Q: What is the target?

A: It is a cupredoxin family copper-binding protein from Pseudomonadota, possibly a single domain of it. All structures and binding effects here are predictions, not measurements.

Q: Here are the sequences.

Target: MIPMRFTPLKARLRTASFALIAGLGLALAGQAAGAPGAVQVTIKDFDFQPMAVSVPVGGSVTWKNLDGEPHTVTSTDGSFRSAALDEDDTYTFKFSKPGVYSYICTIHPKMRATITVK

Starting nanobody: QVQLVESGGGVVQTGDSLMLSCTVSGHISDMHAMGWFRQTPRKQREFVAAIIEDFNIPIYGNSVKGRFTVSRDNAKNMVYLRMNSLKPEDTAVYFCAVEPDNSDYHLSKYYSYYWGQGTQVTVSS

In silico complex, binder last:
Amino acid sequence: MIPMRFTPLKARLRTASFALIAGLGLALAGQAAGAPGAVQVTIKDFDFQPMAVSVPVGGSVTWKNLDGEPHTVTSTDGSFRSAALDEDDTYTFKFSKPGVYSYICTIHPKMRATITVK
Amino acid sequence: QVQLVESGGGVVQTGDSLMLSCTVSGHISDMHAMGWFRQTPRKQREFVAAIIEDFNIPIYGNSVKGRFTVSRDNAKNMVYLRMNSLKPEDTAVYFCAVEPDNSDYHLSKYYSYYWGQGTQVTVSS
Repeated sequence: MIPMRFTPLKARLRTASFALIAGLGLALAGQAAGAPGAVQVTIKDFDFQPMAVSVPVGGSVTWKNLDGEPHTVTSTDGSFRSAALDEDDTYTFKFSKPGVYSYICTIHPKMRATITVK
Repeated sequence: QVQLVESGGGVVQTGDSLMLSCTVSGHISDMHAMGWFRQTPRKQREFVAAIIEDFNIPIYGNSVKGRFTVSRDNAKNMVYLRMNSLKPEDTAVYFCAVEPDNSDYHLSKYYSYYWGQGTQVTVSS
């Protein structure tokens, strides 16, 4: 977990620019809360986190790799495919069609997850 | 028991092409992926390209996609990297790597790779 327990930052957080996002603040792995229709998935410990997410039609998902090993984001139906993501690389895809999309890391095919678009 | 030996490195000019080869020897029946990483003094080791054995699917890093091509010769146990449109930023030591089947990765959180000794590629501006 993040060392957020100690930035009483008090402070400094008077930078009010992010206050508008607070309404989406679920305190779970899906803390990729932002504008409606945007979701972040973390790639860590050879897993996609969270393994199942939902976005509305027209919504986007952004993957970020936090492992030191390279990973990919590749749909099983061929609708999206990233290049290899090194540590801290990101990949973003916007979903325009409703459905359930399964995807894997093609380097490590036991890494599996889904996106539900509705 | 697995040994990887790279060859084909050298000094070239911006815009040139170069082909690296890697010979893999030893017991290889459990290989999952074969490919290339590169290292510069200023950066952590960077993934370049690999081929996944089950499907012969090439995978590329963002910085080389469209310029580099990875391929393999299963009969000779070789993997190749053709590097086109070389840039000074491609200057690095290039390492051949083999990732074995990691079906037991739950006992270790980290995958093990076999690595070659590296071959220097220098791209002059």

Where does the nanobody sit?

A: It covers mostly loops, around target F46, P70, A84 and T106 to K110, using its framework and all three CDRs. Numbering runs sequentially along each chain, without an antibody scheme. Each trial is compared with the parent sequence, the best design so far.

Q: What does the first trial, I52V in CDR2, do?

A: It is predicted to bind more tightly and is carried forward. Isoleucine touches target T106 and I107, while the shorter valine keeps only I107. It may fit more comfortably, though the contacts alone don't explain the gain.

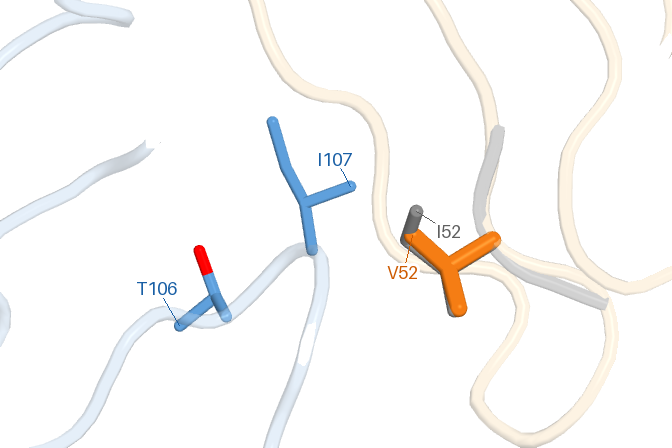
I52V beside target T106 and I107, with the old side chain gray, the new one orange and target residues blue. The close-ups each come from a single predicted structure, whose polar contacts are dashed; the description keeps to bonds found in a majority of the models.

Q: And Y105R in CDR3?

A: It scores about level, so the parent sequence stays. Tyrosine lies against target H108 and K110, whereas arginine meets F46. Binder R45 gains a hydrogen bond to target G68 and a salt bridge with D86, without net benefit.

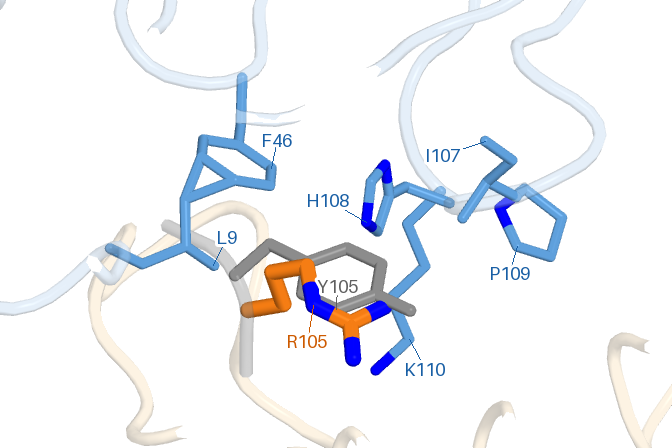
Y105R with target F46, H108 and K110.

Q: What about K109R, also in CDR3?

A: The predicted effect is neutral, and it is not kept. Lysine only grazes target D45 and F46. Arginine forms a salt bridge with D45, but the binder repositions, perhaps offsetting the gain.

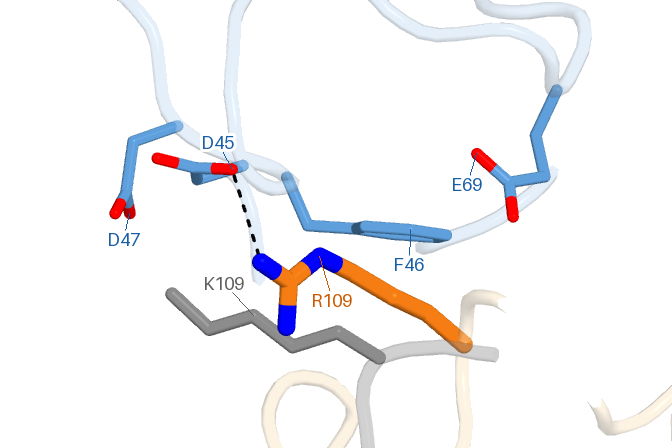
K109R near target D45 and F46.

Q: How does S112L fare, further along that loop?

A: Predicted binding is essentially unchanged, so serine stays. Although the binder moves, neither residue holds a lasting contact with the target.

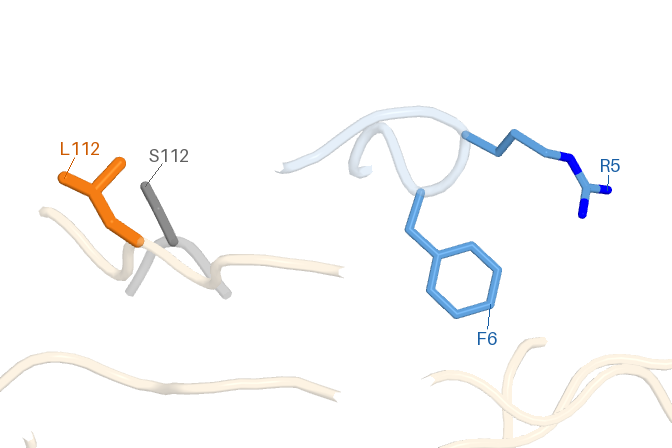
S112L near target R5 and F6.

Q: What happens with Y105P?

A: It scores above the parent sequence and replaces it. Proline keeps the contact with target K110 and trades H108 for M111. Binder E99 settles against target H108, and binder S108 against F46. The hydrogen bond to target I107's backbone passes from binder H32 to N102. Proline restricts backbone motion, so it may favor a useful CDR3 shape.

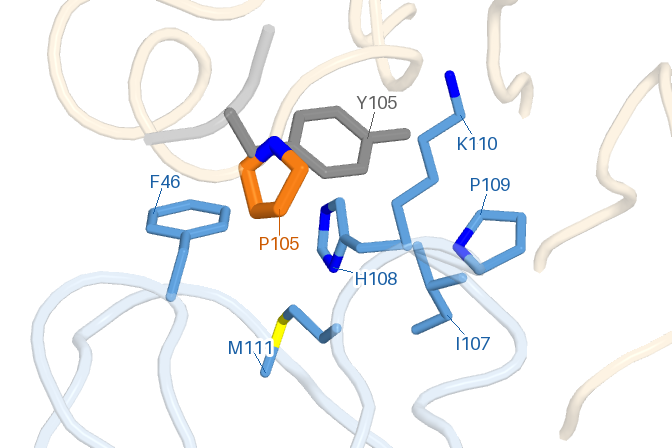
Y105P with target H108, K110 and M111.

Q: And S108D in CDR3?

A: It is predicted to bind much more weakly and is dropped. Serine rests against target F46, but aspartate finds no stable partner. The binder shifts, losing the recent E99 and N102 contacts. Target F46 lies between D45 and D47, which may repel an added negative charge.

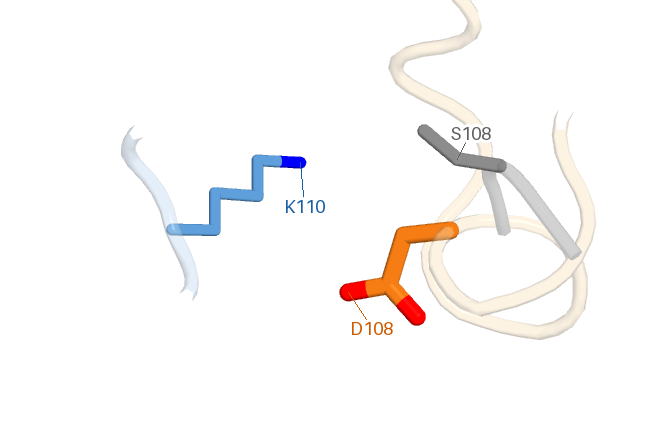
S108D near target K110.

Q: What does Y113F do, near the end of CDR3?

A: The predicted effect is strongly negative, so tyrosine stays. Tyrosine leans on target E69, which phenylalanine scarcely reaches. The binder's E99 and N102 contacts loosen, as does P105's with target M111. The missing hydroxyl may help position this version of the loop.

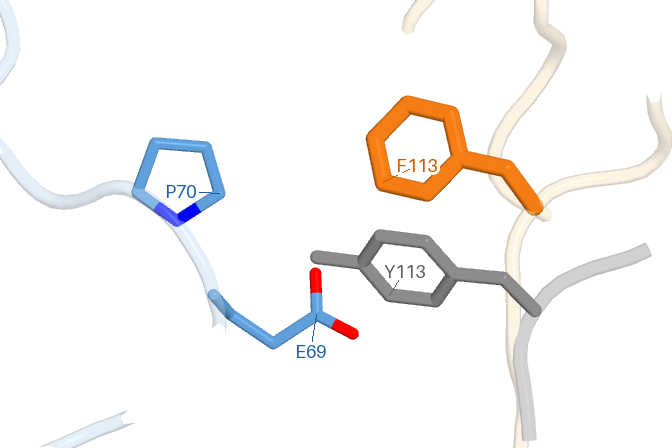
Y113F beside target E69 and P70.

Q: Back in CDR2, what about V52P?

A: It scores below the parent sequence and is discarded. Valine sits against target I107, whereas proline only brushes T106 and I107. That probably costs a useful hydrophobic contact, and proline may also strain the backbone.

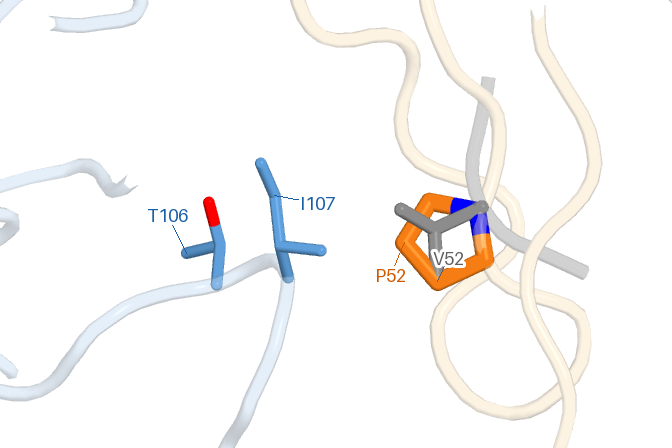
V52P beside target T106 and I107.

Q: How does S112Y turn out?

A: Predicted binding is far weaker, and it is set aside. In this parent sequence serine touches target R5, while tyrosine makes no persistent contact. The binder moves, and its E99, N102 and P105 lose contacts with target H108, I107 and K110 respectively, suggesting a disturbed CDR3.

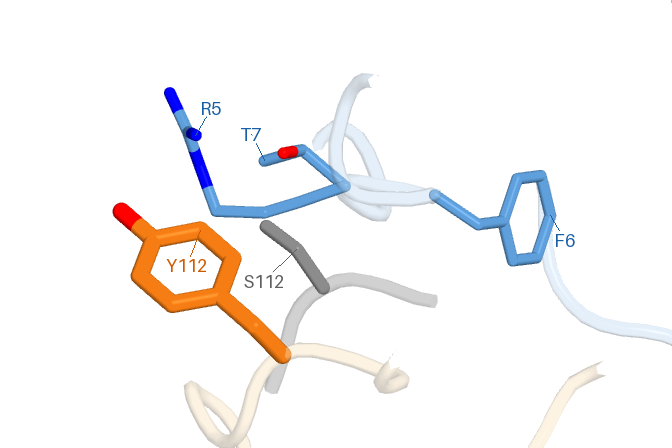
S112Y near target R5, F6 and T7.

Q: What about I59H+P105E, in CDR2 and CDR3?

A: The pair scores below the parent sequence and is not kept. Isoleucine spans target A84, T106 and I107. Histidine keeps I107 and hydrogen-bonds to T106 but gives up A84. Glutamate loses proline's contacts with target K110 and M111, and the binder repositions. Either substitution could be responsible.

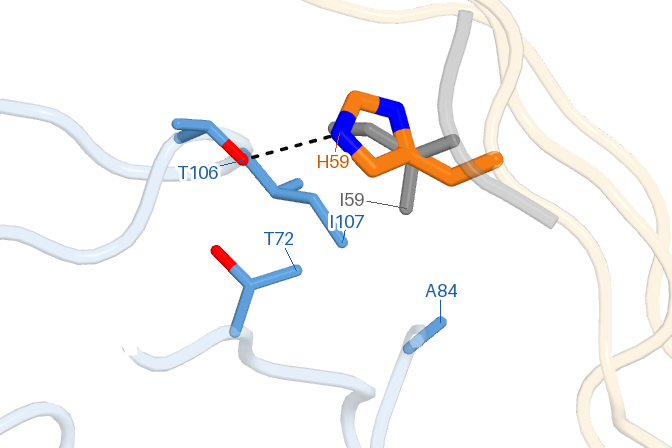
I59H with target T72, A84, T106 and I107.

Q: And D101E+Y113R, both in CDR3?

A: The predicted effect is negative, so neither is retained. Position 101 stays clear of the target either way. Arginine turns tyrosine's contact with target E69 into a salt bridge, yet binder V52 and N102 lose hold of target I107. Those losses may outweigh the charge pair, though the substitutions can't be judged separately.

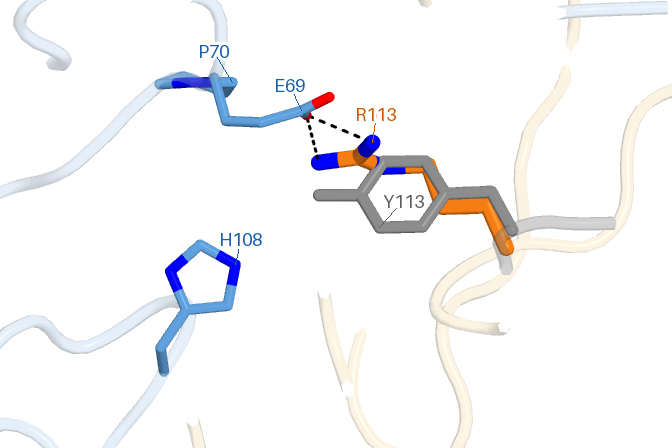
Y113R with target E69, P70 and H108.

Q: What does S112F do?

A: It is predicted to bind more tightly and becomes the parent sequence. With the binder in a new orientation, residue 112 leaves target R5, rests against P70 and hydrogen-bonds to E69 through its backbone. Binder H32 regains its bond to target I107, while E99 and N102 lose contacts. Proline is a good partner for a nonpolar ring, but why tyrosine behaves so differently is unclear.

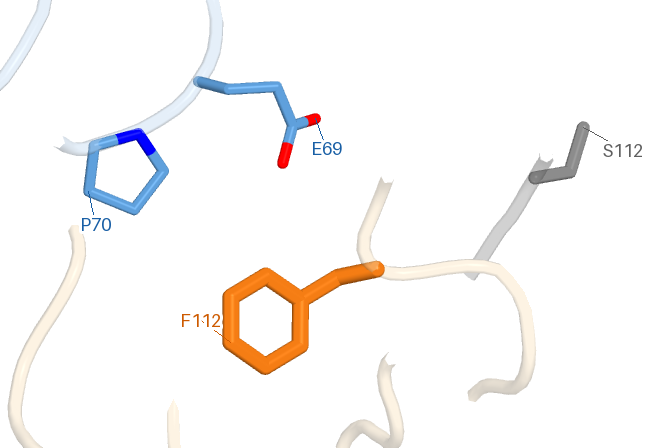
S112F beside target E69 and P70.

Q: What follows from Y110D in CDR3?

A: It scores far below the parent sequence and is rejected. Tyrosine lies against target H108, but with aspartate no reliable binding arrangement emerges. Lost packing or the added negative charge could contribute, though neither can be confirmed.

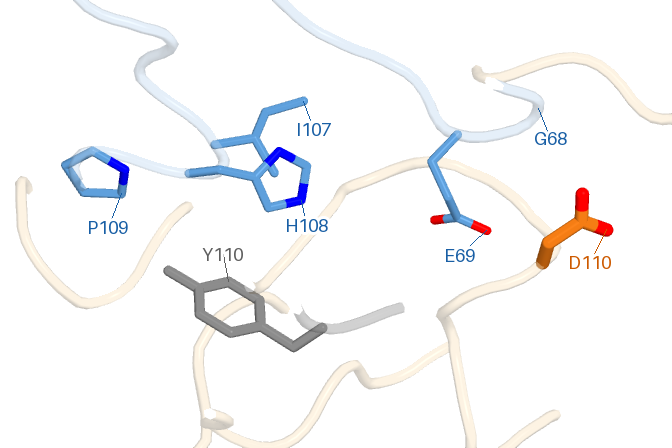
Y110D, overlaid on the parent sequence's pose, near target E69, I107 and H108.

Q: And F112W?

A: The predicted effect is about neutral, so phenylalanine stays. Tryptophan loses the backbone bond to target E69 and only skims E69, P70 and I107. The binder shifts, bringing its R45 near the similarly charged target R12. These contacts don't explain why the design holds level.

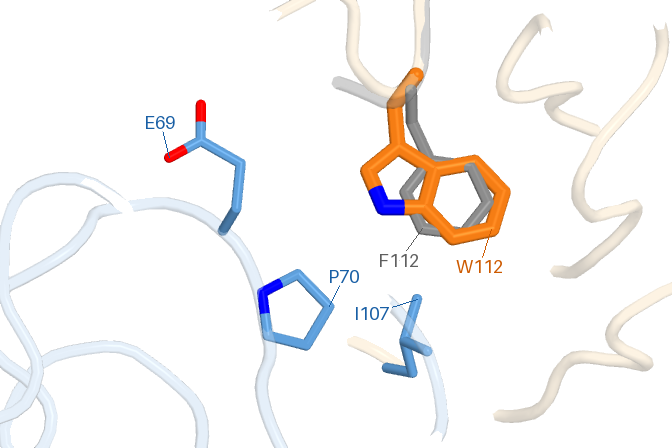
F112W with target E69, P70 and I107.

Q: How does S108K+Y110T fare?

A: The predicted effect is positive, and both are carried forward. Serine has no lasting contact by now, whereas lysine forms a salt bridge with target D47. Threonine trades tyrosine's contact with target H108 for light touches on F46 and H108. The binder also reorients, laying its CDR2 residue F55 against target I104, T106 and P109. Neither substitution alone can take the credit, but lysine suits this acidic patch, and position 110 evidently can do without a ring here.

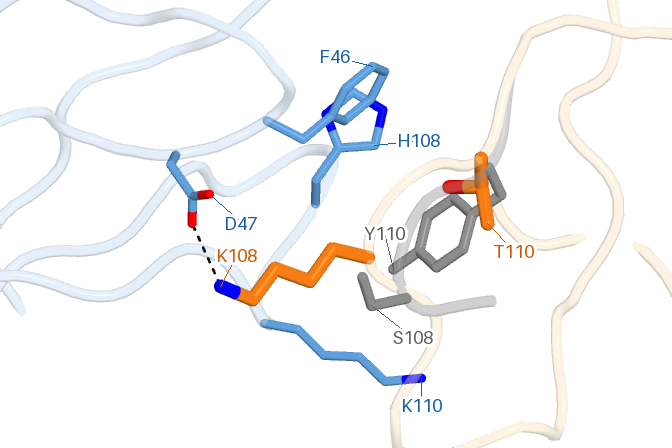
S108K+Y110T with target F46, D47, H108 and K110.

Q: What about F112L?

A: It is predicted to bind much more weakly, so phenylalanine remains. The backbone of F112 now hydrogen-bonds to target R5. Leucine loses that bond, and binder W115 parts from target P3. The ring may help position this stretch of backbone, which would fit leucine's earlier failure to improve on serine.

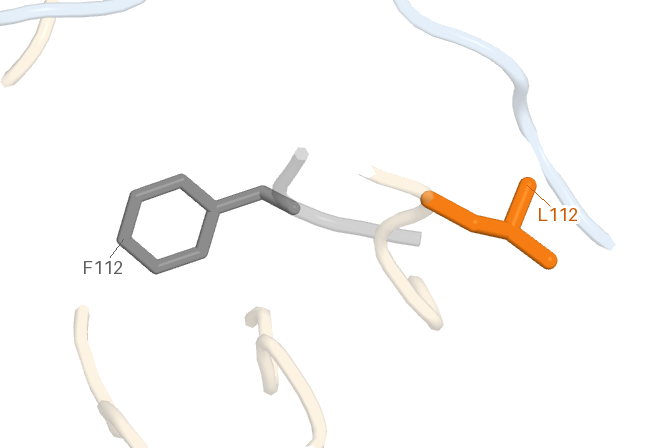
F112L, with no target residue close enough to be drawn.

Q: And Y113M?

A: It scores about the same and is not adopted. Tyrosine now only grazes target P3, and methionine makes no consistent contact. Position 113 seems to matter less now that it has left target E69.

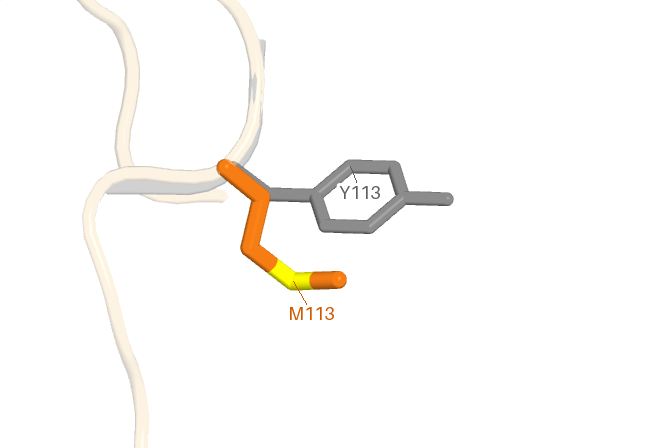
Y113M, with no target residue near enough to show.

Q: Which design is best overall?

A: The one carrying I52V+Y105P+S108K+Y110T+S112F scores far above the start, with a confidently modelled interface.

Its sequence: QVQLVESGGGVVQTGDSLMLSCTVSGHISDMHAMGWFRQTPRKQREFVAAIVEDFNIPIYGNSVKGRFTVSRDNAKNMVYLRMNSLKPEDTAVYFCAVEPDNSDPHLKKTYFYYWGQGTQVTVSS

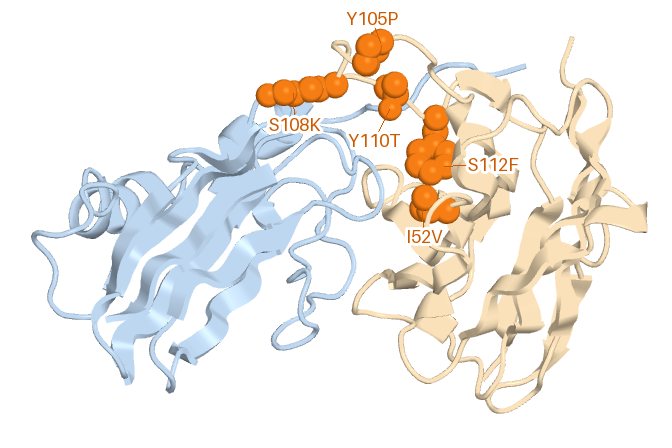
The final complex, with the target pale blue, the binder pale orange and side chains that differ from the start as orange spheres.

Q: What does this target want from a binder?

A: The predictions favor hydrophobic cover for target I104, T106, I107 and P109, supplied by binder V52, F55 and I59. Framework F37 and F47 meet target P70, and the backbones of binder F47 and Y60 bond to target D86 and A84. Binder H32 and E99 add hydrogen bonds to target I107 and H108.

In CDR3, they favor proline at 105, phenylalanine at 112, and lysine at 108 together with threonine at 110. Binder K108, K109 and Y111 then face the acidic and aromatic patch of target D45, F46 and D47.

They disfavor aspartate at binder 108 or 110, proline at 52, tyrosine or leucine at 112, and phenylalanine at 113 while that position meets target E69. A new salt bridge alone does not ensure tighter predicted binding, and a position's needs can change as the binder moves.